# Designing an antibody against a Bacteroidales acyl carrier protein

The surface this antibody Fv covers on a Bacteroidales acyl carrier protein combines acidic loops with helices bearing serine, arginine and hydrophobic side chains. All structures and binding effects here come from computation, with none measured in the lab.

Target sequence: IFTMEINEFIEKFAEVVEVEDASALNADTKFRDLDEWSSLAGLSVITMFDEDFNVELTVAEFRQAVTVGDLYNMLEK

Starting antibody: VH: QVQLQQSRAELARPGASVKMSCKASGYTFTLNLLQWVKQRPGQALEWIGYIYSRKDEIKNNQKFKDKATLTADKSSSTAYMQLSSLTSDDSAVYYCARDKGALDYWGQGTTLTVSS VL: DIVLTQSPAILSVTPGDSVSLSCRASQSVIAIFHWYQQRSHESPRLLITYVSTLASGIPSRFSGNGSGTDFTLNINSVETEDFGMYFCQQDNFEYFTFGGGTKLEIK

The two are predicted to dock like this:
């Protein structure tokens, strides 16, 4: 059972990456294709997992994640 | 199409300063980091630093913190790098590159020659 | 301070050969790790992101793998356009470093 709904995760993800139009994001969004994506955004996502969710997002997991939904599912590891 | 157009080659004397530019087009300049990289002839690439113009954030490689000053003009989508107190070790090609997780588009490079 | 050591420094091959270029990190790397190609008199070009993902427009004869300290760029059936320098790069959340490069040249 998740403590967080996917829509809440998407909202937090959009805040961390600083997406201009968060309403366009969904679980199928390929996050590296976002106009706002950068190496700083990647660091911010990994930091968000550690600091906000107490989850260590491993390099292998980050590399294999393609969509925002993939990242969300990694909260349960 | 994404382009990064860099300013012309520079010839300078030791002790002088130069300021080079990198004009971005084909994407929204403020949404991505703009990285600067040095390459001496026949040598590897060295990271200088980046500017994130959306938040006016700058990060420098400690090696270059007193050498390179990074700025940007959001209205013209142009990044600048000023190199100060030039020595022959500063002779190199300097690249700007867009950072979208990796350096996916590179400028053509600006060659700096420092000669006495 | 993460140092990336590329080997060999020079790799001489005939078009059609398949090759592997090595990049070794001095400490375990979190695999924010990329490969770039630089042909003579050109700017670097992104080849591989995050160890193994091809960049846009890169032919499938290129591939990457690795973890920890050992990373490999593979070129299956080298073409004449592939000759040039290859650099690896890491990002450890504090700084970027690049490898010293491998020159791929015609035998």
């Amino acid at each position: 059972i998740f403590t967080m709904e996917i829509n809440e995760f998407i909202e937090k993800f959009a805040e961390v990456v600083e997406v201009e139009d968060a309403s366009a994001l969904n679980a199928d969004t390929k996050f590296r294709d976002l106009d706002e994506w950068s190496s700083l955004a990647g660091l911010s996502v990994i930091t968000m997992f550690d600091e906000d969710f107490n989850v260590e997002l491993t390099v292998a997991e980050f590399r294999q994640a393609v969509t925002v939904g993939d990242l969300y599912n990694m909260l349960e590891k | 199409q994404v382009q990064l157009q860099q300013s012309r080659a520079e010839l300078a004397r030791p002790g002088a300063s130069v300021k080079m530019s990198c004009k971005a087009s084909g994407y929204t300049f403020t949404l991505n980091l703009l990285q600067w990289v040095k390459q001496r002839p026949g040598q590897a690439l060295e990271w200088i630093g980046y500017i994130y113009s959306r938040k006016d954030e700058i990060k420098n490689n400690q090696k270059f913190k007193d050498k390179a000053t990074l700025t940007a003009d959001k209205s013209s989508s142009t990044a600048y790098m000023q190199l100060s107190s030039l020595t022959s070790d500063d002779s190199a090609v300097y690249y700007c590159a867009r950072d979208k997780g990796a350096l996916d588009y590179w400028g053509q490079g600006t060659t700096l020659t420092v000669s006495s | 301070d993460i140092v990336l050591t590329q080997s060999p420094a020079i790799l001489s091959v005939t078009p059609g050969d398949s090759v592997s270029l090595s990049c070794r990190a001095s400490q375990s790397v979190i695999a924010i790790f990329h490969w770039y190609q630089q042909r003579s008199h050109e700017s670097p070009r992104l080849l591989i992101t995050y160890v193994s993902t091809l960049a846009s427009g890169i032919p499938s004869r290129f591939s990457g793998n690795g973890s920890g300290t050992d990373f490999t760029l593979n070129i299956n059936s080298v073409e004449t356009e592939d000759f040039g320098m290859y650099f690896c790069q890491q990002d450890n959340f504090e700084y970027f470093t690049f490898g010293g490069g491998t020159k791929l040249e015609i035998k």

Numbering runs sequentially along each chain. Antibody residues are marked VH or VL, and all others belong to the target. Each variant is built on the running best, initially the starting antibody, and compared with it.

## 1. What do VH L33→F and Y52→H do?

Prediction: The pair is highly damaging. Beforehand, VH L33 (CDR-H1) rests against target S38 and L40, while VH Y52 (CDR-H2) touches L40 and hydrogen-bonds to E18. The variant has no reliable pose, so its contacts offer no explanation.

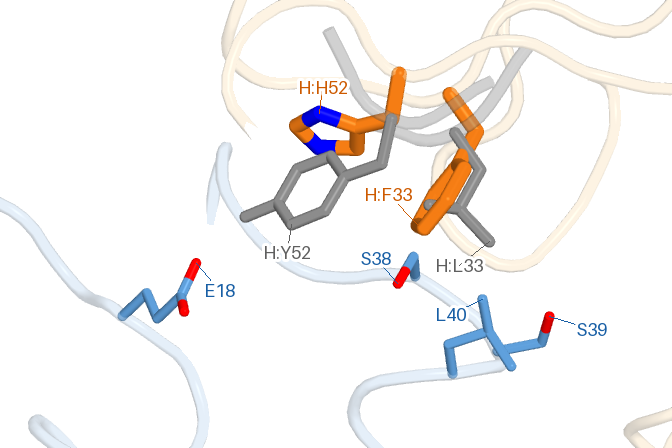
VH L33→F and Y52→H near target E18, S38 and L40, with old side chains gray, new ones orange and target residues blue. The close-ups each come from a single predicted structure, whose polar contacts are dashed; some don't hold up in repeat predictions, and the text doesn't count them.

## 2. How does VL D91→F fare?

Prediction: It ranks far better and becomes the running best. In CDR-L3, the aspartate only grazes target S39, whereas phenylalanine lies against S39 and L43. A nonpolar ring probably suits that leucine better than a charge does. VL Y50 also gains a hydrogen bond to W37.

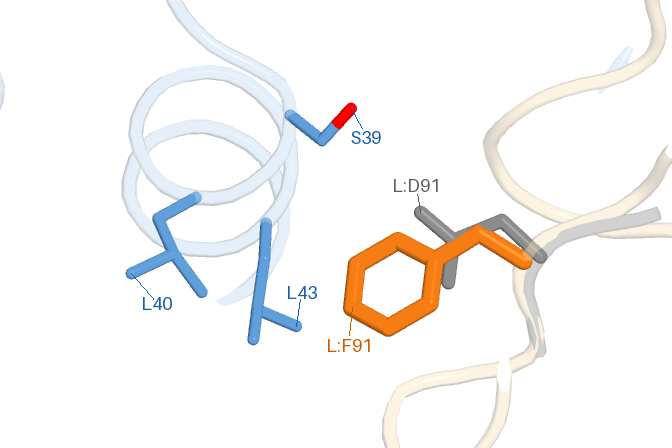
VL D91→F beside target S39, L40 and L43.

## 3. What follows from VH Y50→T, Y52→H, D99→Q and G101→P?

Prediction: This variant comes out far behind. The replacements remove both CDR-H2 tyrosines, which contact target L40 and E18 respectively, and the CDR-H3 aspartate that hydrogen-bonds to S39. Proline also stiffens that loop. With no dependable pose, the cause remains open.

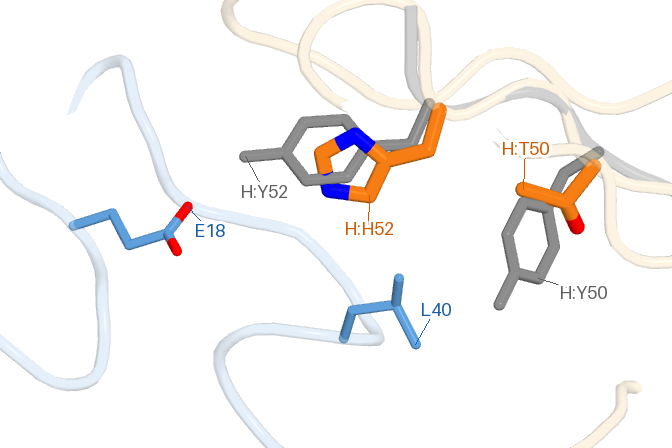
VH Y50→T and Y52→H near target E18 and L40, with the variant overlaid on the earlier pose.

## 4. What is the effect of VL I30→P?

Prediction: It ranks worse. The CDR-L1 isoleucine sits against target V59, which proline hardly reaches, and VL V51 loses contact with R63. Proline's constrained backbone may shift this edge of the interface.

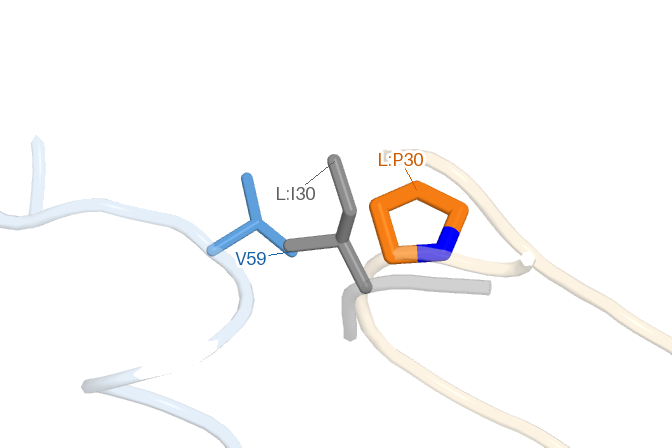
VL I30→P beside target V59, with the old binder overlaid on the new pose.

## 5. How do VH L33→F and G101→R fare with VL I30→L and Y50→W?

Prediction: The combination is strongly deleterious. In the running best, VL Y50 (CDR-L2) touches target R32 and hydrogen-bonds to W37, and VH G101 skims W37 through S39. Three side chains grow, so crowding is plausible, but the pose is too uncertain to tell.

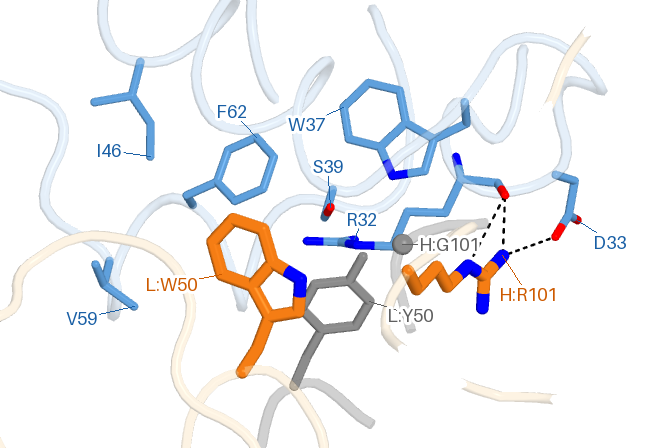
VL Y50→W and VH G101→R near target R32, W37 and S39.

## 6. What happens with VH L33→P and VL F93→N?

Prediction: The pair is advantageous and is carried forward. Proline keeps the leucine's contacts with target S38 and L40, while the CDR-L3 asparagine gives up most of the ring's contact with L43. VH Y52 loses its hydrogen bond to E18, but both it and VL F91 now reach L40. Closer packing there may explain the gain, though neither replacement can be credited alone.

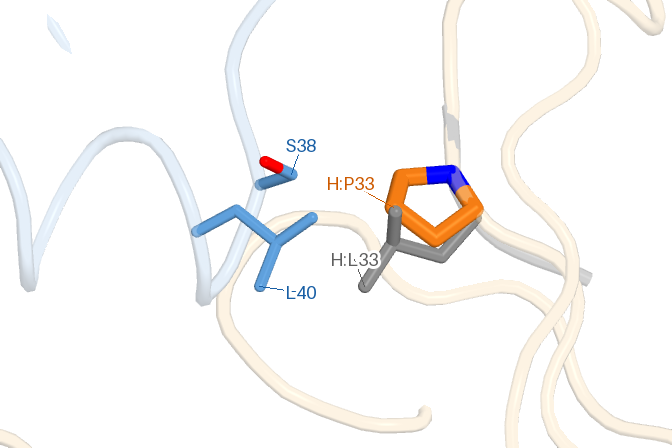
VH L33→P beside target S38 and L40.

## 7. What about VH P33→L with VL F91→D?

Prediction: These reversions rank far worse. Leucine still touches target S38 and L40. Aspartate hydrogen-bonds to S39 and touches L43, but loses L40, as does VH Y50. Variant 2 suggests that trading the ring for a charge accounts for much of the drop.

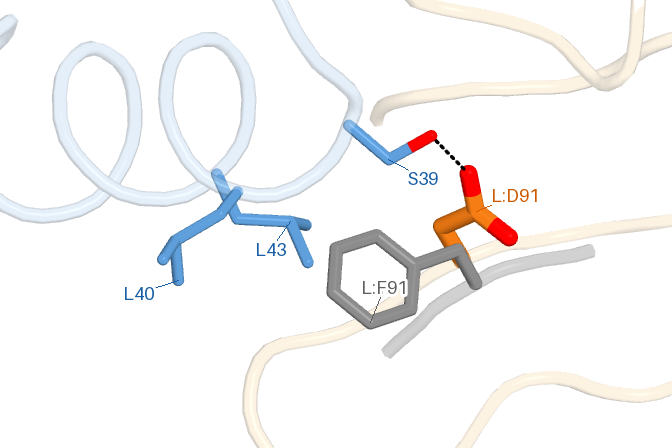
VL F91→D beside target S39, L40 and L43.

## 8. What comes of VH Y50→F and G101→A with VL I30→L and F91→D?

Prediction: The set is severely damaging and yields no trustworthy pose. Beforehand, VH Y50 touches target L40, and the backbones of VH G101 and VL I30 hydrogen-bond to S39 and V59 respectively. The aspartate at VL 91 is again a suspect, though not isolated here.

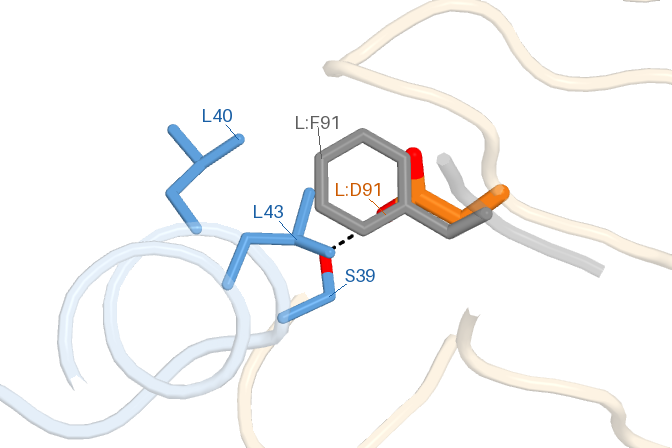
VL F91→D near target S39, L40 and L43.

## 9. How do VH N32→D and VL S52→R perform?

Prediction: They fall far behind. The CDR-H1 asparagine hydrogen-bonds to the backbone of target D35 and W37. Aspartate, lacking the amide's donor hydrogens, loses both bonds and brings negative charge to an acidic loop. In CDR-L2, serine only brushes R63, while arginine presses a like charge against it. Either mismatch could contribute.

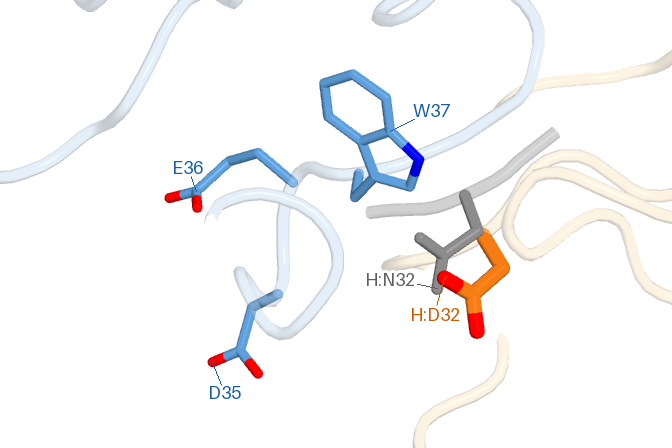
VH N32→D beside target D35, E36 and W37.

## 10. What does VH Y52→L do with VL I30→N, S52→A and N92→S?

Prediction: The variant ranks better and becomes the running best. Leucine loosens the tyrosine's contact with target L40. Asparagine exchanges a backbone hydrogen bond with V59 for packing against I46, alanine settles against R63, and the CDR-L3 serine grazes L43 where there was no steady contact. VL A31 newly meets V59 and F62, and VL I32 meets G42. A better CDR-L1 fit may underlie the shared gain.

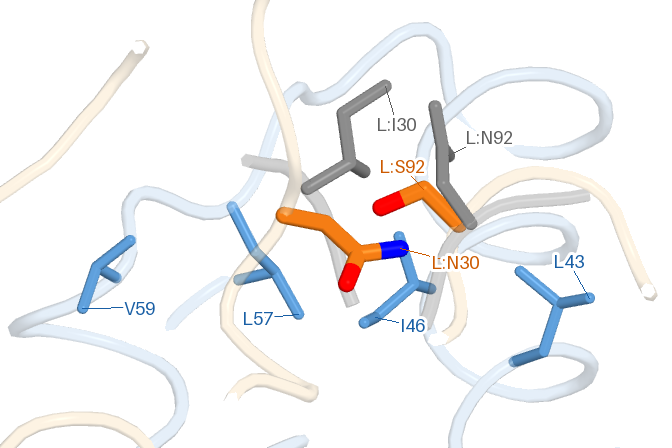
VL I30→N and N92→S near target L43, I46 and V59.

## 11. What results from VH R54→G, D99→G and A102→L with VL N30→F?

Prediction: Together they are highly deleterious. The glycines remove side chains from positions that hydrogen-bond to target E18 (from CDR-H2) and S39. The other replacements add bulk near S39 and I46. No credible pose emerges to separate these effects.

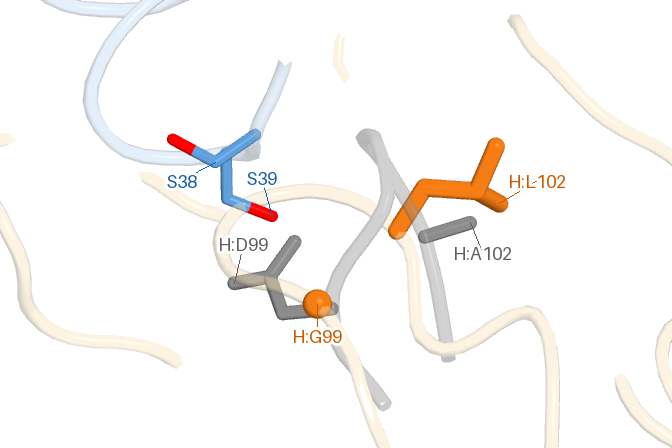
VH D99→G and A102→L near target S38 and S39, with the variant overlaid on the earlier pose.

## 12. How do VH R54→K and VL F91→L compare?

Prediction: The pair is neutral, and the running best stays. Lysine keeps arginine's hydrogen bond to the backbone of target E18, and leucine touches S39, L40 and L43 as phenylalanine does. Nonpolar character at VL 91 seems to matter more than aromaticity.

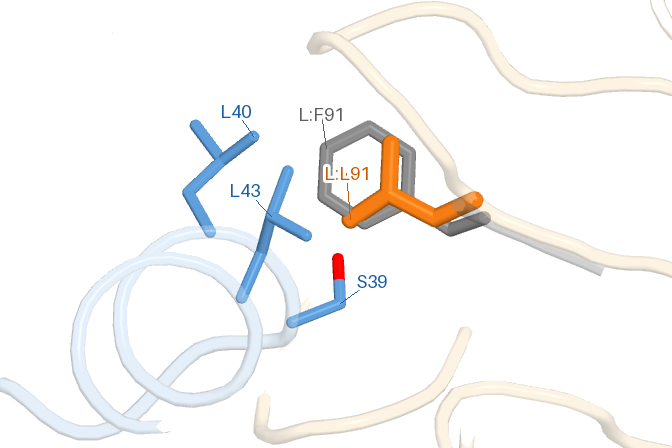
VL F91→L beside target S39, L40 and L43.

## 13. What happens with VH L31→N, R54→N and D99→N plus VL A52→Q?

Prediction: This variant ranks far worse. Amides replace the CDR-H1 leucine against target D35, the charged residues bonded to E18 and S39, and the alanine against R63. Even the similarly shaped asparagine may be a poor stand-in for VH D99, but the pose is unresolved and any of the four could be responsible.

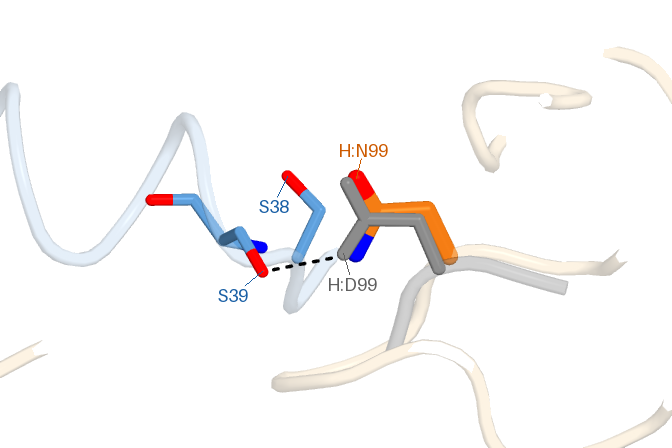
VH D99→N near target S38 and S39.

## 14. What does VL N30→S change?

Prediction: It is tolerated, ranking about level, and is not kept. Serine only skims target I46 and V59, while VL Y50 gains a backbone hydrogen bond to R63. Asparagine's packing against I46 appears dispensable.

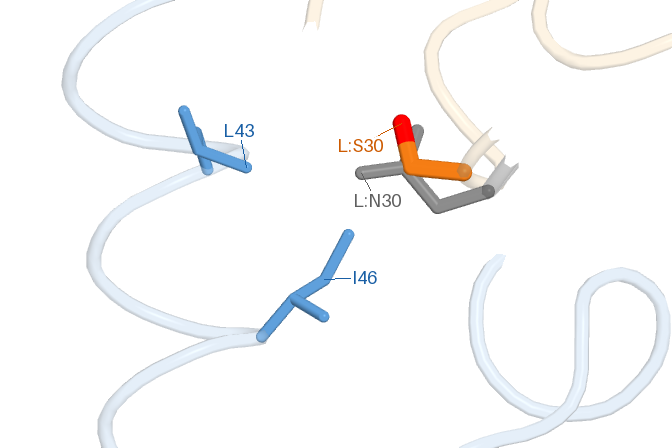
VL N30→S near target L43 and I46.

## 15. How do VL F91→V and F96→L fare?

Prediction: They come out roughly even, leaving the running best in place. In CDR-L3, valine keeps target S39 but loses L40 and L43, and leucine loses the other ring's contact with S39. New contacts may compensate, as VL I32 reaches S39 and F62 and VL E94 reaches L40.

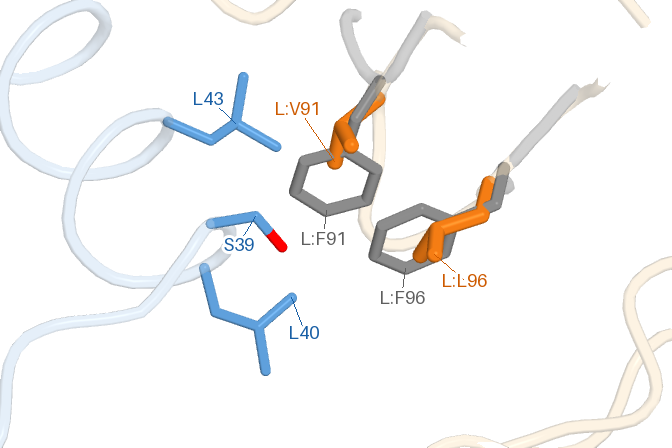
VL F91→V and F96→L near target S39, L40 and L43.

## 16. What is the effect of VL I32→W?

Prediction: It comes out behind. The CDR-L1 isoleucine fits against target G42, L43 and I46. Tryptophan adds S39 and F62 but loses L43, while VH D99 loses S38 and VL N30 loses I46. The large ring may displace its neighbors.

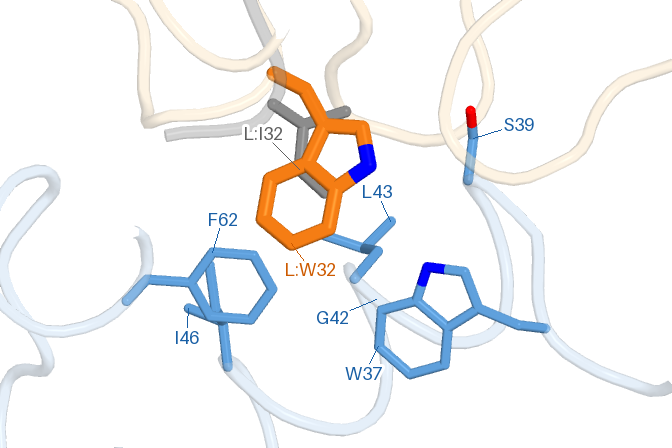
VL I32→W among target S39, G42, L43, I46 and F62.

## Which design ranks best overall?

Variant 10 does, far ahead of the start and with a confidently predicted interface. It carries VH L33→P and Y52→L, and VL I30→N, S52→A, D91→F, N92→S and F93→N.

Final antibody: VH: QVQLQQSRAELARPGASVKMSCKASGYTFTLNPLQWVKQRPGQALEWIGYILSRKDEIKNNQKFKDKATLTADKSSSTAYMQLSSLTSDDSAVYYCARDKGALDYWGQGTTLTVSS VL: DIVLTQSPAILSVTPGDSVSLSCRASQSVNAIFHWYQQRSHESPRLLITYVATLASGIPSRFSGNGSGTDFTLNINSVETEDFGMYFCQQFSNEYFTFGGGTKLEIK

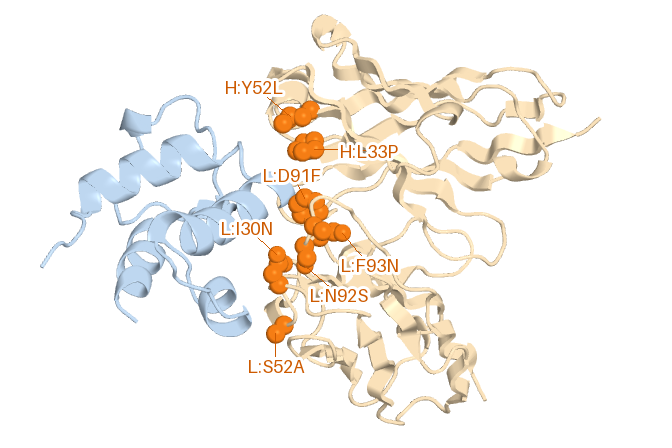
The final complex, with target pale blue, binder pale orange and side chains that differ from the start as orange spheres.

## What does this target want from a binder?

The predictions favor nonpolar cover for target S39, L40 and L43. The clearest gain is phenylalanine in place of aspartate at VL 91, where leucine and valine are also tolerated in paired replacements. VH P33 and Y50 flank L40, and isoleucine at VL 32 suits the neighboring helix face better than tryptophan.

Polar contacts complete the modelled interface. VH N32 and K100 hydrogen-bond to the backbone around the acidic loop, VH D99 to S39, and VL Y50 to W37. Basic residues at VH 54 and 55 engage E18. Small side chains work at the edges: asparagine or serine at VL 30, and alanine at VL 52.

The predictions disfavor aspartate at VL 91, proline at VL 30 and tryptophan at VL 32. More tentatively, since these changes appear only in combinations, they argue against placing like charges near target D35 or R63, putting phenylalanine at VH 33, and replacing VH D99 or G101.